A proline near the end of the target chain sits where the antibody's heavy and light chains meet, its ring flanked by a lysine and an isoleucine. The target is a DUF6440 domain-containing protein from Bacillota, possibly just one domain of it, and the binder is an antibody Fv.

Target: MFKKDSDKNKDSKKRFEEIHSENGVANGNRIIVDNETGVHYLFSWSGYSGGITPLLDKDGKPTIKPINE

Starting binder: VH: QVQLVQSGAEVKKPGESVKVSCKASGYTSTNKTIHWVRQAPGQGLEWMGWINIRNGNTQYNEKFKGRVTITADKSTSTAYMELSSLRSEDTAVYYCARTIRDKDYWGQGTTVTVSS VL: DIQMTQSPSSLSASVGDRVTITCKASQNIYKEFAWYQQKPGKAPKLLISSASRLASGVPSRFSGSGSGTDFTLTISSLQPEDFATYFCQQNFQTPTTFGQGTKVEIK

Structure prediction before any mutation:
Amino acid sequence: MFKKDSDKNKDSKKRFEEIHSENGVANGNRIIVDNETGVHYLFSWSGYSGGITPLLDKDGKPTIKPINE
Amino acid sequence: QVQLVQSGAEVKKPGESVKVSCKASGYTSTNKTIHWVRQAPGQGLEWMGWINIRNGNTQYNEKFKGRVTITADKSTSTAYMELSSLRSEDTAVYYCARTIRDKDYWGQGTTVTVSS
Amino acid sequence: DIQMTQSPSSLSASVGDRVTITCKASQNIYKEFAWYQQKPGKAPKLLISSASRLASGVPSRFSGSGSGTDFTLTISSLQPEDFATYFCQQNFQTPTTFGQGTKVEIK
Repeated sequence: MFKKDSDKNKDSKKRFEEIHSENGVANGNRIIVDNETGVHYLFSWSGYSGGITPLLDKDGKPTIKPINE
Repeated sequence: QVQLVQSGAEVKKPGESVKVSCKASGYTSTNKTIHWVRQAPGQGLEWMGWINIRNGNTQYNEKFKGRVTITADKSTSTAYMELSSLRSEDTAVYYCARTIRDKDYWGQGTTVTVSS
Repeated sequence: DIQMTQSPSSLSASVGDRVTITCKASQNIYKEFAWYQQKPGKAPKLLISSASRLASGVPSRFSGSGSGTDFTLTISSLQPEDFATYFCQQNFQTPTTFGQGTKVEIK
């Protein structure tokens, strides 16, 4: 049992935040946003291997969110 | 208590510029992004850009990039938005805003009227 | 730019009614989505962030759901102070964009 925080919503202080995950038995994809730059990343893993790349939009450019806080 | 106080209403003619101020008060935190959002009469919200008032970094909505300049004076905790080459469709209420954790703070709004 | 389309544009409801407002994004925005409330002459107020996370100080009768492209705001029992215009927002890709609004009026 983890200690209660006031709620998980305060994790906006963390630079890297997971906003999406897709999990298979031994593989998965995650989308992680860097809250300092607004850049989204795709993290893809299979077994012990994984890689990370900027999440590209349909024009081949990084997907960027406006920065809060 | 965090508060955003904006400058007063403006009446302008086409082709002029307007500069709206947004002073943050009652707040001592150092890392702060101020967003600018406008709302034409009876219309929705339109994001213009943001500034980090500590380091001066900005991001603009490309729709406004040639006409909008967002600046800050960190010694007074004040952000500014200047919109140039005004047109009648720039008539709107201009808001400054920020979000801290799960709570947003908005200025009271500054009405800018552009009429010939 | 990502288009946000709300339905309906307006609705009439009575105190105590359950109200549902929908918003559709023109592309997948995952959960980077928010709902705002705005009363006449006032600035908008954040209601829900991350599609379903209730903002600080917002009553529990407000709830949000959805991910991907289809999002819903629900008011479980409408109160007199809830008559307002509601806006959705995507915060996945710059420029952040808003829906055109849904006006909730008293019947």

Every structure and effect here comes from comparing computed models, with nothing measured. Binder residues carry H: or L: for heavy or light chain and are numbered sequentially along each; target residues have no prefix.

At the start, H:W47, H:W50 and L:T96 surround that proline, P66. L:F92 rests against I19, H40, L55 and T63, while L:E32 forms a salt bridge with K65. Each step modifies the current lead, meaning the best design so far.

## Step 1: H:59, L:91 and L:92

Should we expect improvement from Q to W at position H:59, N to Y at L:91 and F to L at L:92?

Prediction: No, expect a decline. H:Q59 and L:N91 only graze the stretch around P66, whereas L:F92 is well seated. The variant cannot be placed reliably, so either the added bulk or the lost phenyl ring could be responsible.

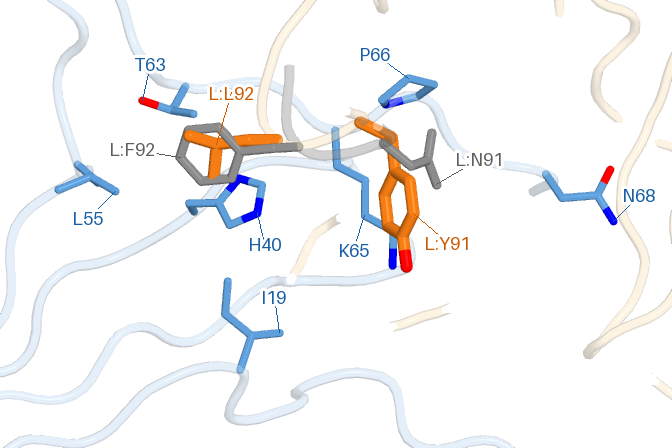
F to L at L:92 and N to Y at L:91 near H40, L55 and P66, with old side chains gray, new ones orange and target residues blue. Dashes in these pictures mark polar contacts in a single prediction; the description keeps to bonds found in a majority of the models.

## Step 2: L:94

Imagine changing only T to L at position L:94. How would affinity compare?

Prediction: Roughly unchanged. Leucine keeps the backbone hydrogen bond to I64 and adds packing against I64, K65 and P66. However, the binder shifts, gaining contacts elsewhere while H:W47 leaves P66 and L:F92 leaves I19. These may cancel out, and the starting design stays.

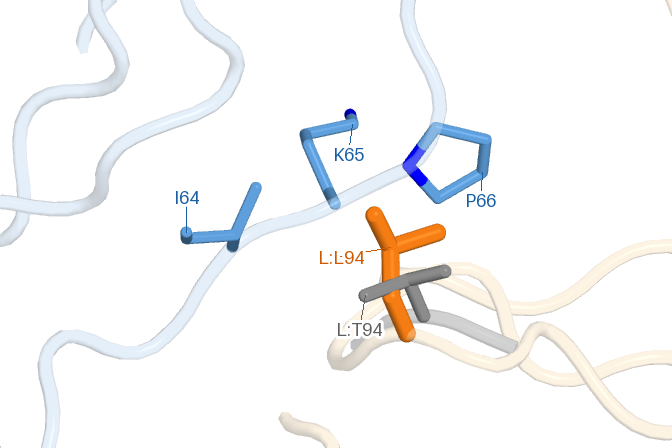
T to L at L:94, beside I64, K65 and P66.

## Step 3: H:31, H:33 and H:102

We need a binder at least as good as the current lead. Do N to K at position H:31, T to V at H:33 and D to N at H:102 clear that bar?

Prediction: Yes, they surpass it, and all three carry forward. Where threonine only brushed I67 and E69, H:V33 settles against both. The binder shifts, and the backbones of H:V33 and H:K32 hydrogen-bond to E69. H:K31 stays peripheral and H:N102 has no lasting contact. Valine's nonpolar surface plausibly suits I67, but its contribution is not isolated.

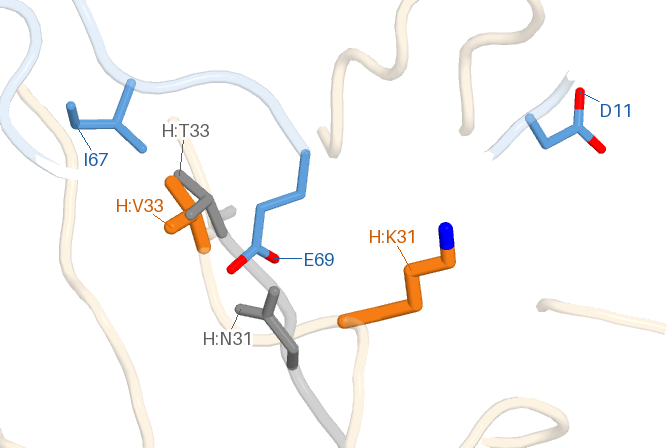
T to V at H:33 and N to K at H:31, with D11, I67 and E69.

## Step 4: L:92

Would introducing F to K at position L:92 improve the binder?

Prediction: No, expect a steep decline. Phenylalanine lies against H40, L55 and T63, and with lysine no dependable binding arrangement emerges. This patch probably prefers a broad nonpolar ring to a flexible, charged chain.

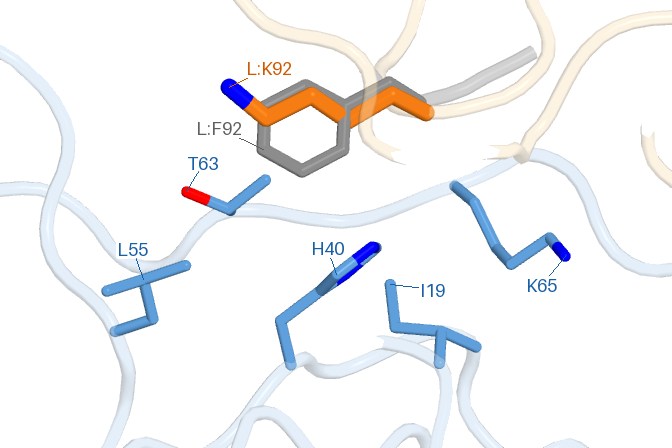
F to K at L:92, with H40, L55 and T63.

## Step 5: H:30, L:32 and L:92

Picture T to N at position H:30, E to D at L:32 and F to L at L:92. Where would affinity land?

Prediction: Far below the current lead, with no trustworthy model of the complex. H:T30 is marginal, but L:E32 hydrogen-bonds to H40 and pairs with K65. The shorter aspartate may not reach them, and leucine may cover the L:92 patch poorly. These effects cannot be separated.

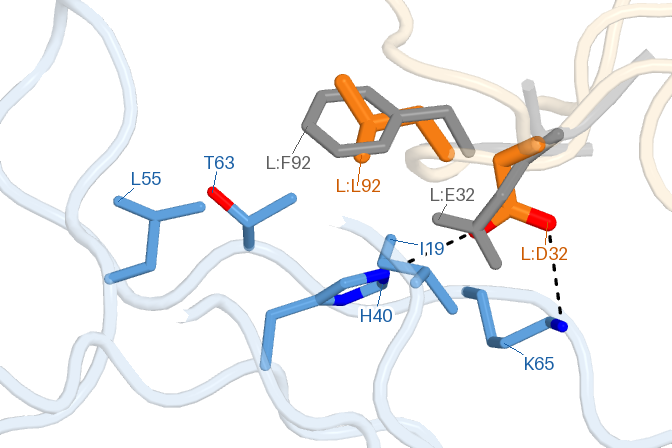
F to L at L:92 and E to D at L:32, with H40, L55 and K65.

## Step 6: H:30

Does T to I at position H:30 at least equal the current lead?

Prediction: Yes, it matches it, without replacing it. Threonine skims E69, and isoleucine finds no consistent partner. E69 loses its hydrogen bonds to the H:K32 and H:V33 backbones but gains one to that of H:R101.

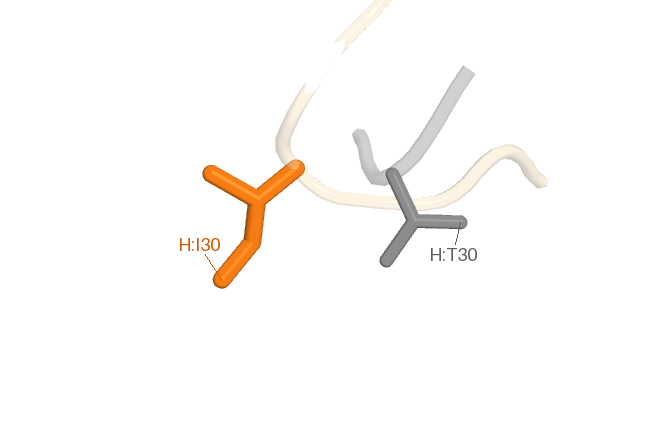
T to I at H:30, with no target residue close enough to draw.

## Step 7: H:101, L:53 and L:94

Should R to K at position H:101, R to D at L:53 and T to D at L:94 help?

Prediction: No, expect a large decline. H:K101 reaches D11, L:53 remains out of contact, and L:D94 keeps the backbone pairing with I64 while touching P66. Threonine's additional bond to I64 disappears, as does H:V33's to E69. Placing a carboxylate beside nonpolar P66 may be costly, though the contacts identify no single cause.

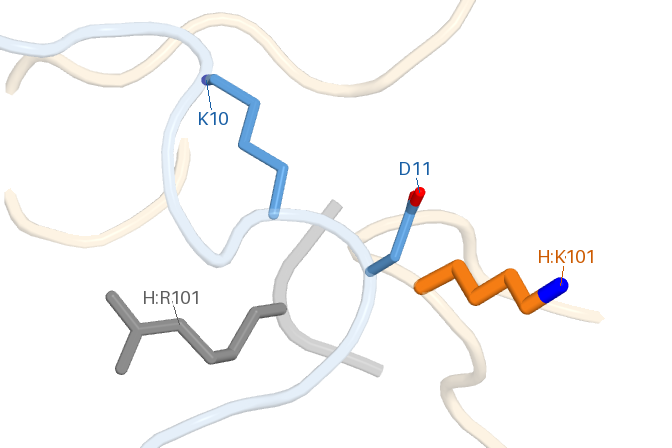
R to K at H:101 near K10 and D11, with the old binder laid onto the new pose.

## Step 8: H:101

Suppose the only difference is R to E at position H:101. How does affinity compare?

Prediction: Lower. Arginine lightly touches K13 and E69, while glutamate sits at the edge of D11 and E69, where like charges may repel. Hydrogen bonds from H:K32 and H:V33 to E69 vanish, along with L:Q93's to D57.

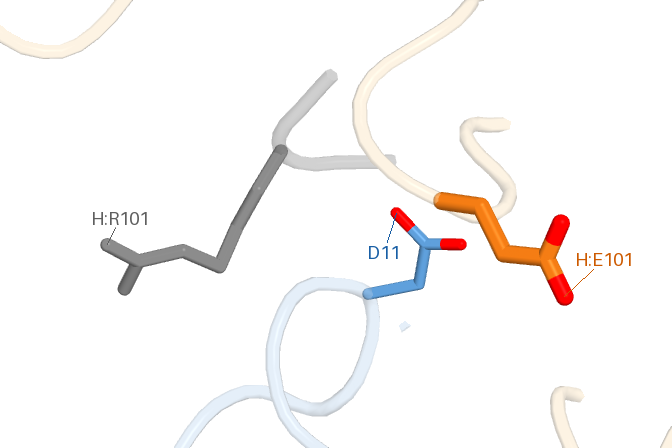
R to E at H:101 near D11, with the old binder laid onto the new pose.

## Step 9: H:30

Can T to K at position H:30 meet the standard of the current lead?

Prediction: Yes, it ties, and the lead stays. Threonine's faint contact with E69 gives way to a lysine with no stable partner. An opposite charge nearby does not guarantee a salt bridge.

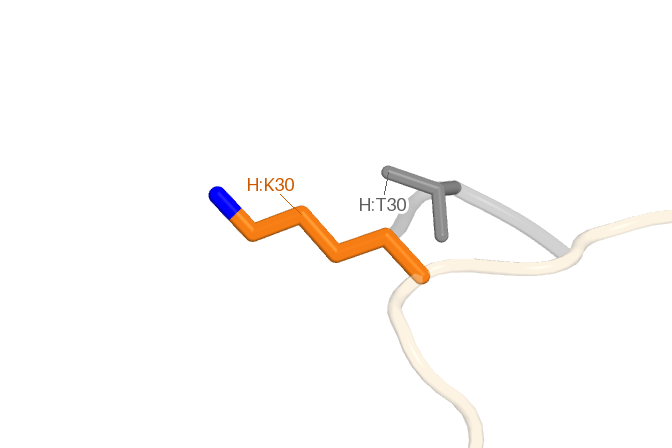
T to K at H:30, with no target residue within drawing range.

## Step 10: H:59

If we introduce Q to Y at position H:59, should the binder improve?

Prediction: No, expect no meaningful change. Glutamine grazes I64, K65 and P66, and tyrosine only grazes I64. L:T94 gains contact with K65 and P66, but the replacement is not kept.

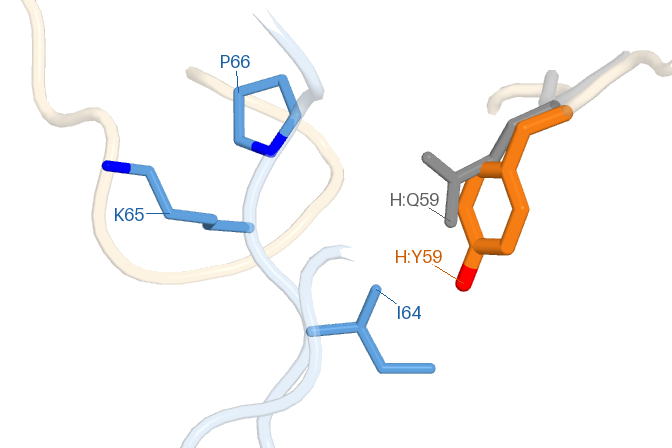
Q to Y at H:59, beside I64, K65 and P66.

## Step 11: L:94

Imagine T to L at position L:94 again, now on the current lead. What happens to affinity?

Prediction: It rises, and leucine carries forward. It gives up threonine's extra hydrogen bond but preserves the backbone pairing with I64 and lies along I64, K65 and P66. Unlike in step 2, nothing is lost elsewhere: the H:W47 and L:F92 contacts surrendered then already went in step 3. That may be why the same packing now pays.

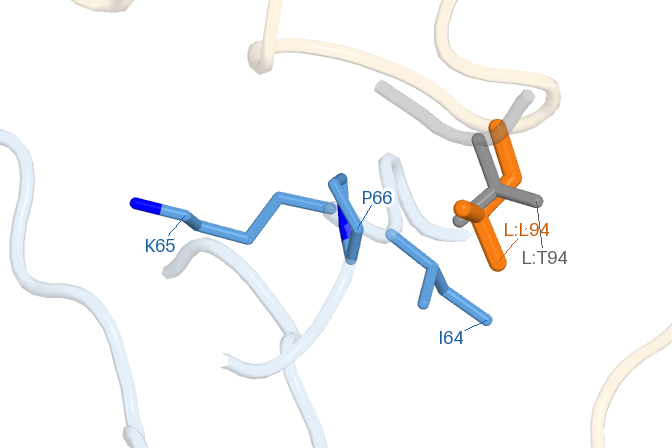
T to L at L:94, with I64, K65 and P66.

## Step 12: H:99

Is a variant with T to H at position H:99 at least as good as the current lead?

Prediction: Yes, it is level, so threonine stays. Both residues rest against N68 and bond backbone to backbone with E69, an interaction that needs no particular side chain.

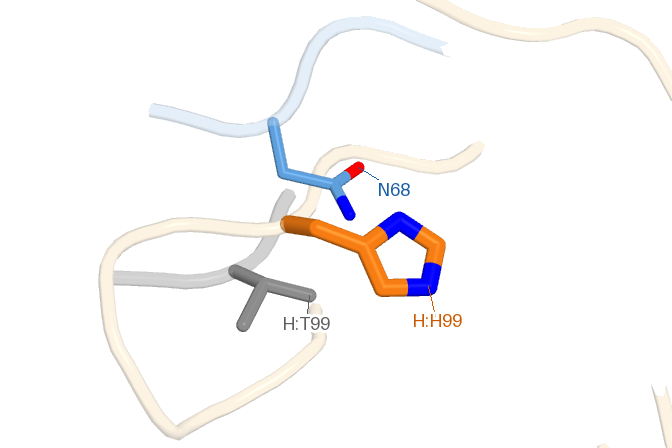
T to H at H:99, beside N68.

## Step 13: L:94

Should we expect a gain from L to I at position L:94?

Prediction: No, expect much the same, and leucine remains. Isoleucine makes the same local contacts, suggesting that either branched hydrophobic residue fits. Losing H:V33's bond to E69 and H:T99's contact with N68 has little apparent cost.

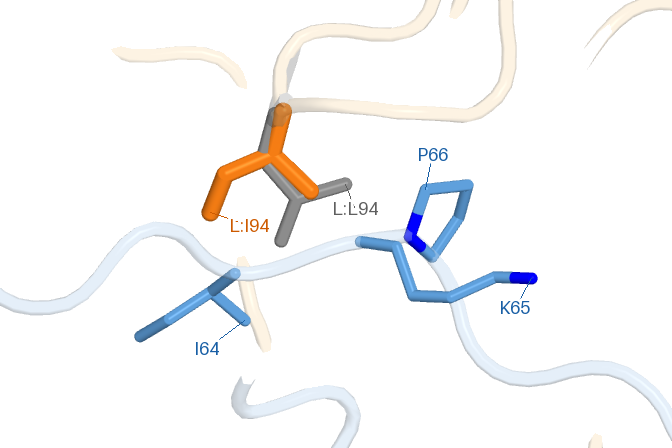
L to I at L:94, with I64, K65 and P66.

## Step 14: H:101, L:91 and L:96

Consider R to N at position H:101, N to Y at L:91 and T to I at L:96. How would affinity compare?

Prediction: Much lower. H:101 loses the hydrogen bond that arginine makes to the D11 backbone in this lead. Both light-chain positions still contact P66, and tyrosine adds K65. Crowding around the proline is possible, but the contacts do not clearly explain so large a drop.

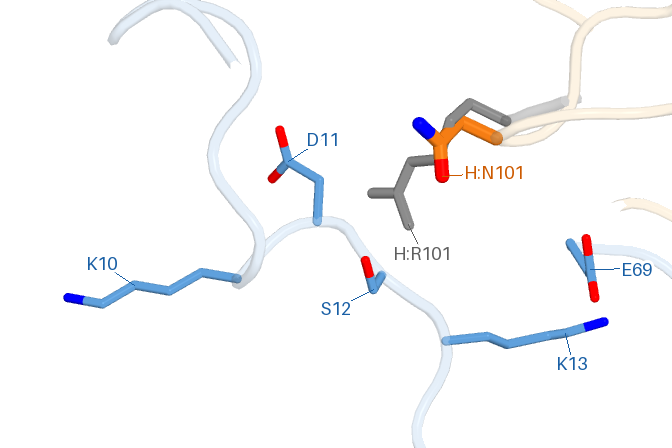
R to N at H:101, with D11, K13 and E69.

## Step 15: H:32

Does K to L at position H:32 clear the bar set by the current lead?

Prediction: Yes, it exceeds it and becomes the lead. Lysine's backbone hydrogen-bonds to E69, whereas leucine hardly meets that residue. The contacts leave this gain unexplained.

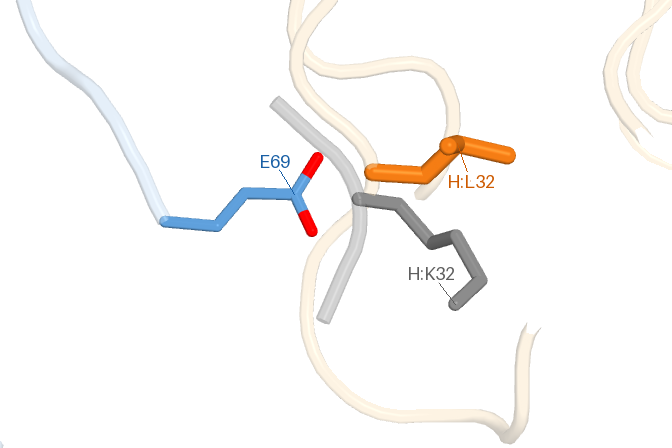
K to L at H:32, beside E69.

## Step 16: H:101, L:30 and L:32

Would R to Y at position H:101, Y to K at L:30 and E to K at L:32 bring improvement?

Prediction: No, expect a severe decline. H:R101 touches the target only lightly, but L:Y30 covers H20 and I31, and L:E32 pairs with K65. The variant has no convincing placement. Lost aromatic packing and a positive charge facing K65 are both plausible causes.

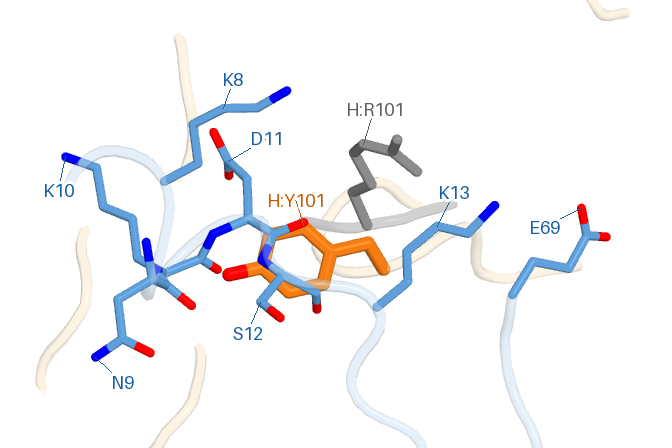
R to Y at H:101 near D11, K13 and E69, with the variant laid onto the earlier design's pose.

## What the predictions favor

The best design comes from step 15 and is predicted to bind far better than the start. It carries H:K31, H:L32, H:V33, H:N102 and L:L94.

Final binder: VH: QVQLVQSGAEVKKPGESVKVSCKASGYTSTKLVIHWVRQAPGQGLEWMGWINIRNGNTQYNEKFKGRVTITADKSTSTAYMELSSLRSEDTAVYYCARTIRNKDYWGQGTTVTVSS VL: DIQMTQSPSSLSASVGDRVTITCKASQNIYKEFAWYQQKPGKAPKLLISSASRLASGVPSRFSGSGSGTDFTLTISSLQPEDFATYFCQQNFQLPTTFGQGTKVEIK

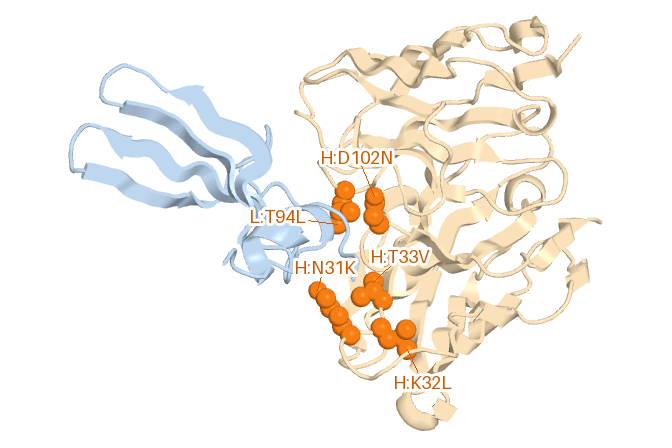
The final complex, with the target pale blue, the binder pale orange and side chains that differ from the start as orange spheres.

The predictions favor a binder that holds the target's tail, from I64 to E69, with backbone hydrogen bonds and close-fitting side chains. That means leucine or isoleucine at L:94, compact L:N91 and L:T96 beside P66, and nonpolar H:V33 and H:W50 against I67. H:H35 hydrogen-bonds to I67 and N68, while E69 pairs with the H:T99 backbone and forms a salt bridge with H:R98. Leucine is preferred to lysine at H:32, for unclear reasons.

On the neighboring surface, the models favor keeping aromatic L:F92 and L:Y30, along with glutamate at L:32 for H40 and K65. The replacements tried singly at H:30, H:59 and H:99 make little difference. The clearest things to avoid are lysine at L:92 and glutamate at H:101. Shrinking L:92, shortening or reversing the charge of L:32, and enlarging L:91 also look risky, though that evidence comes only from combined replacements.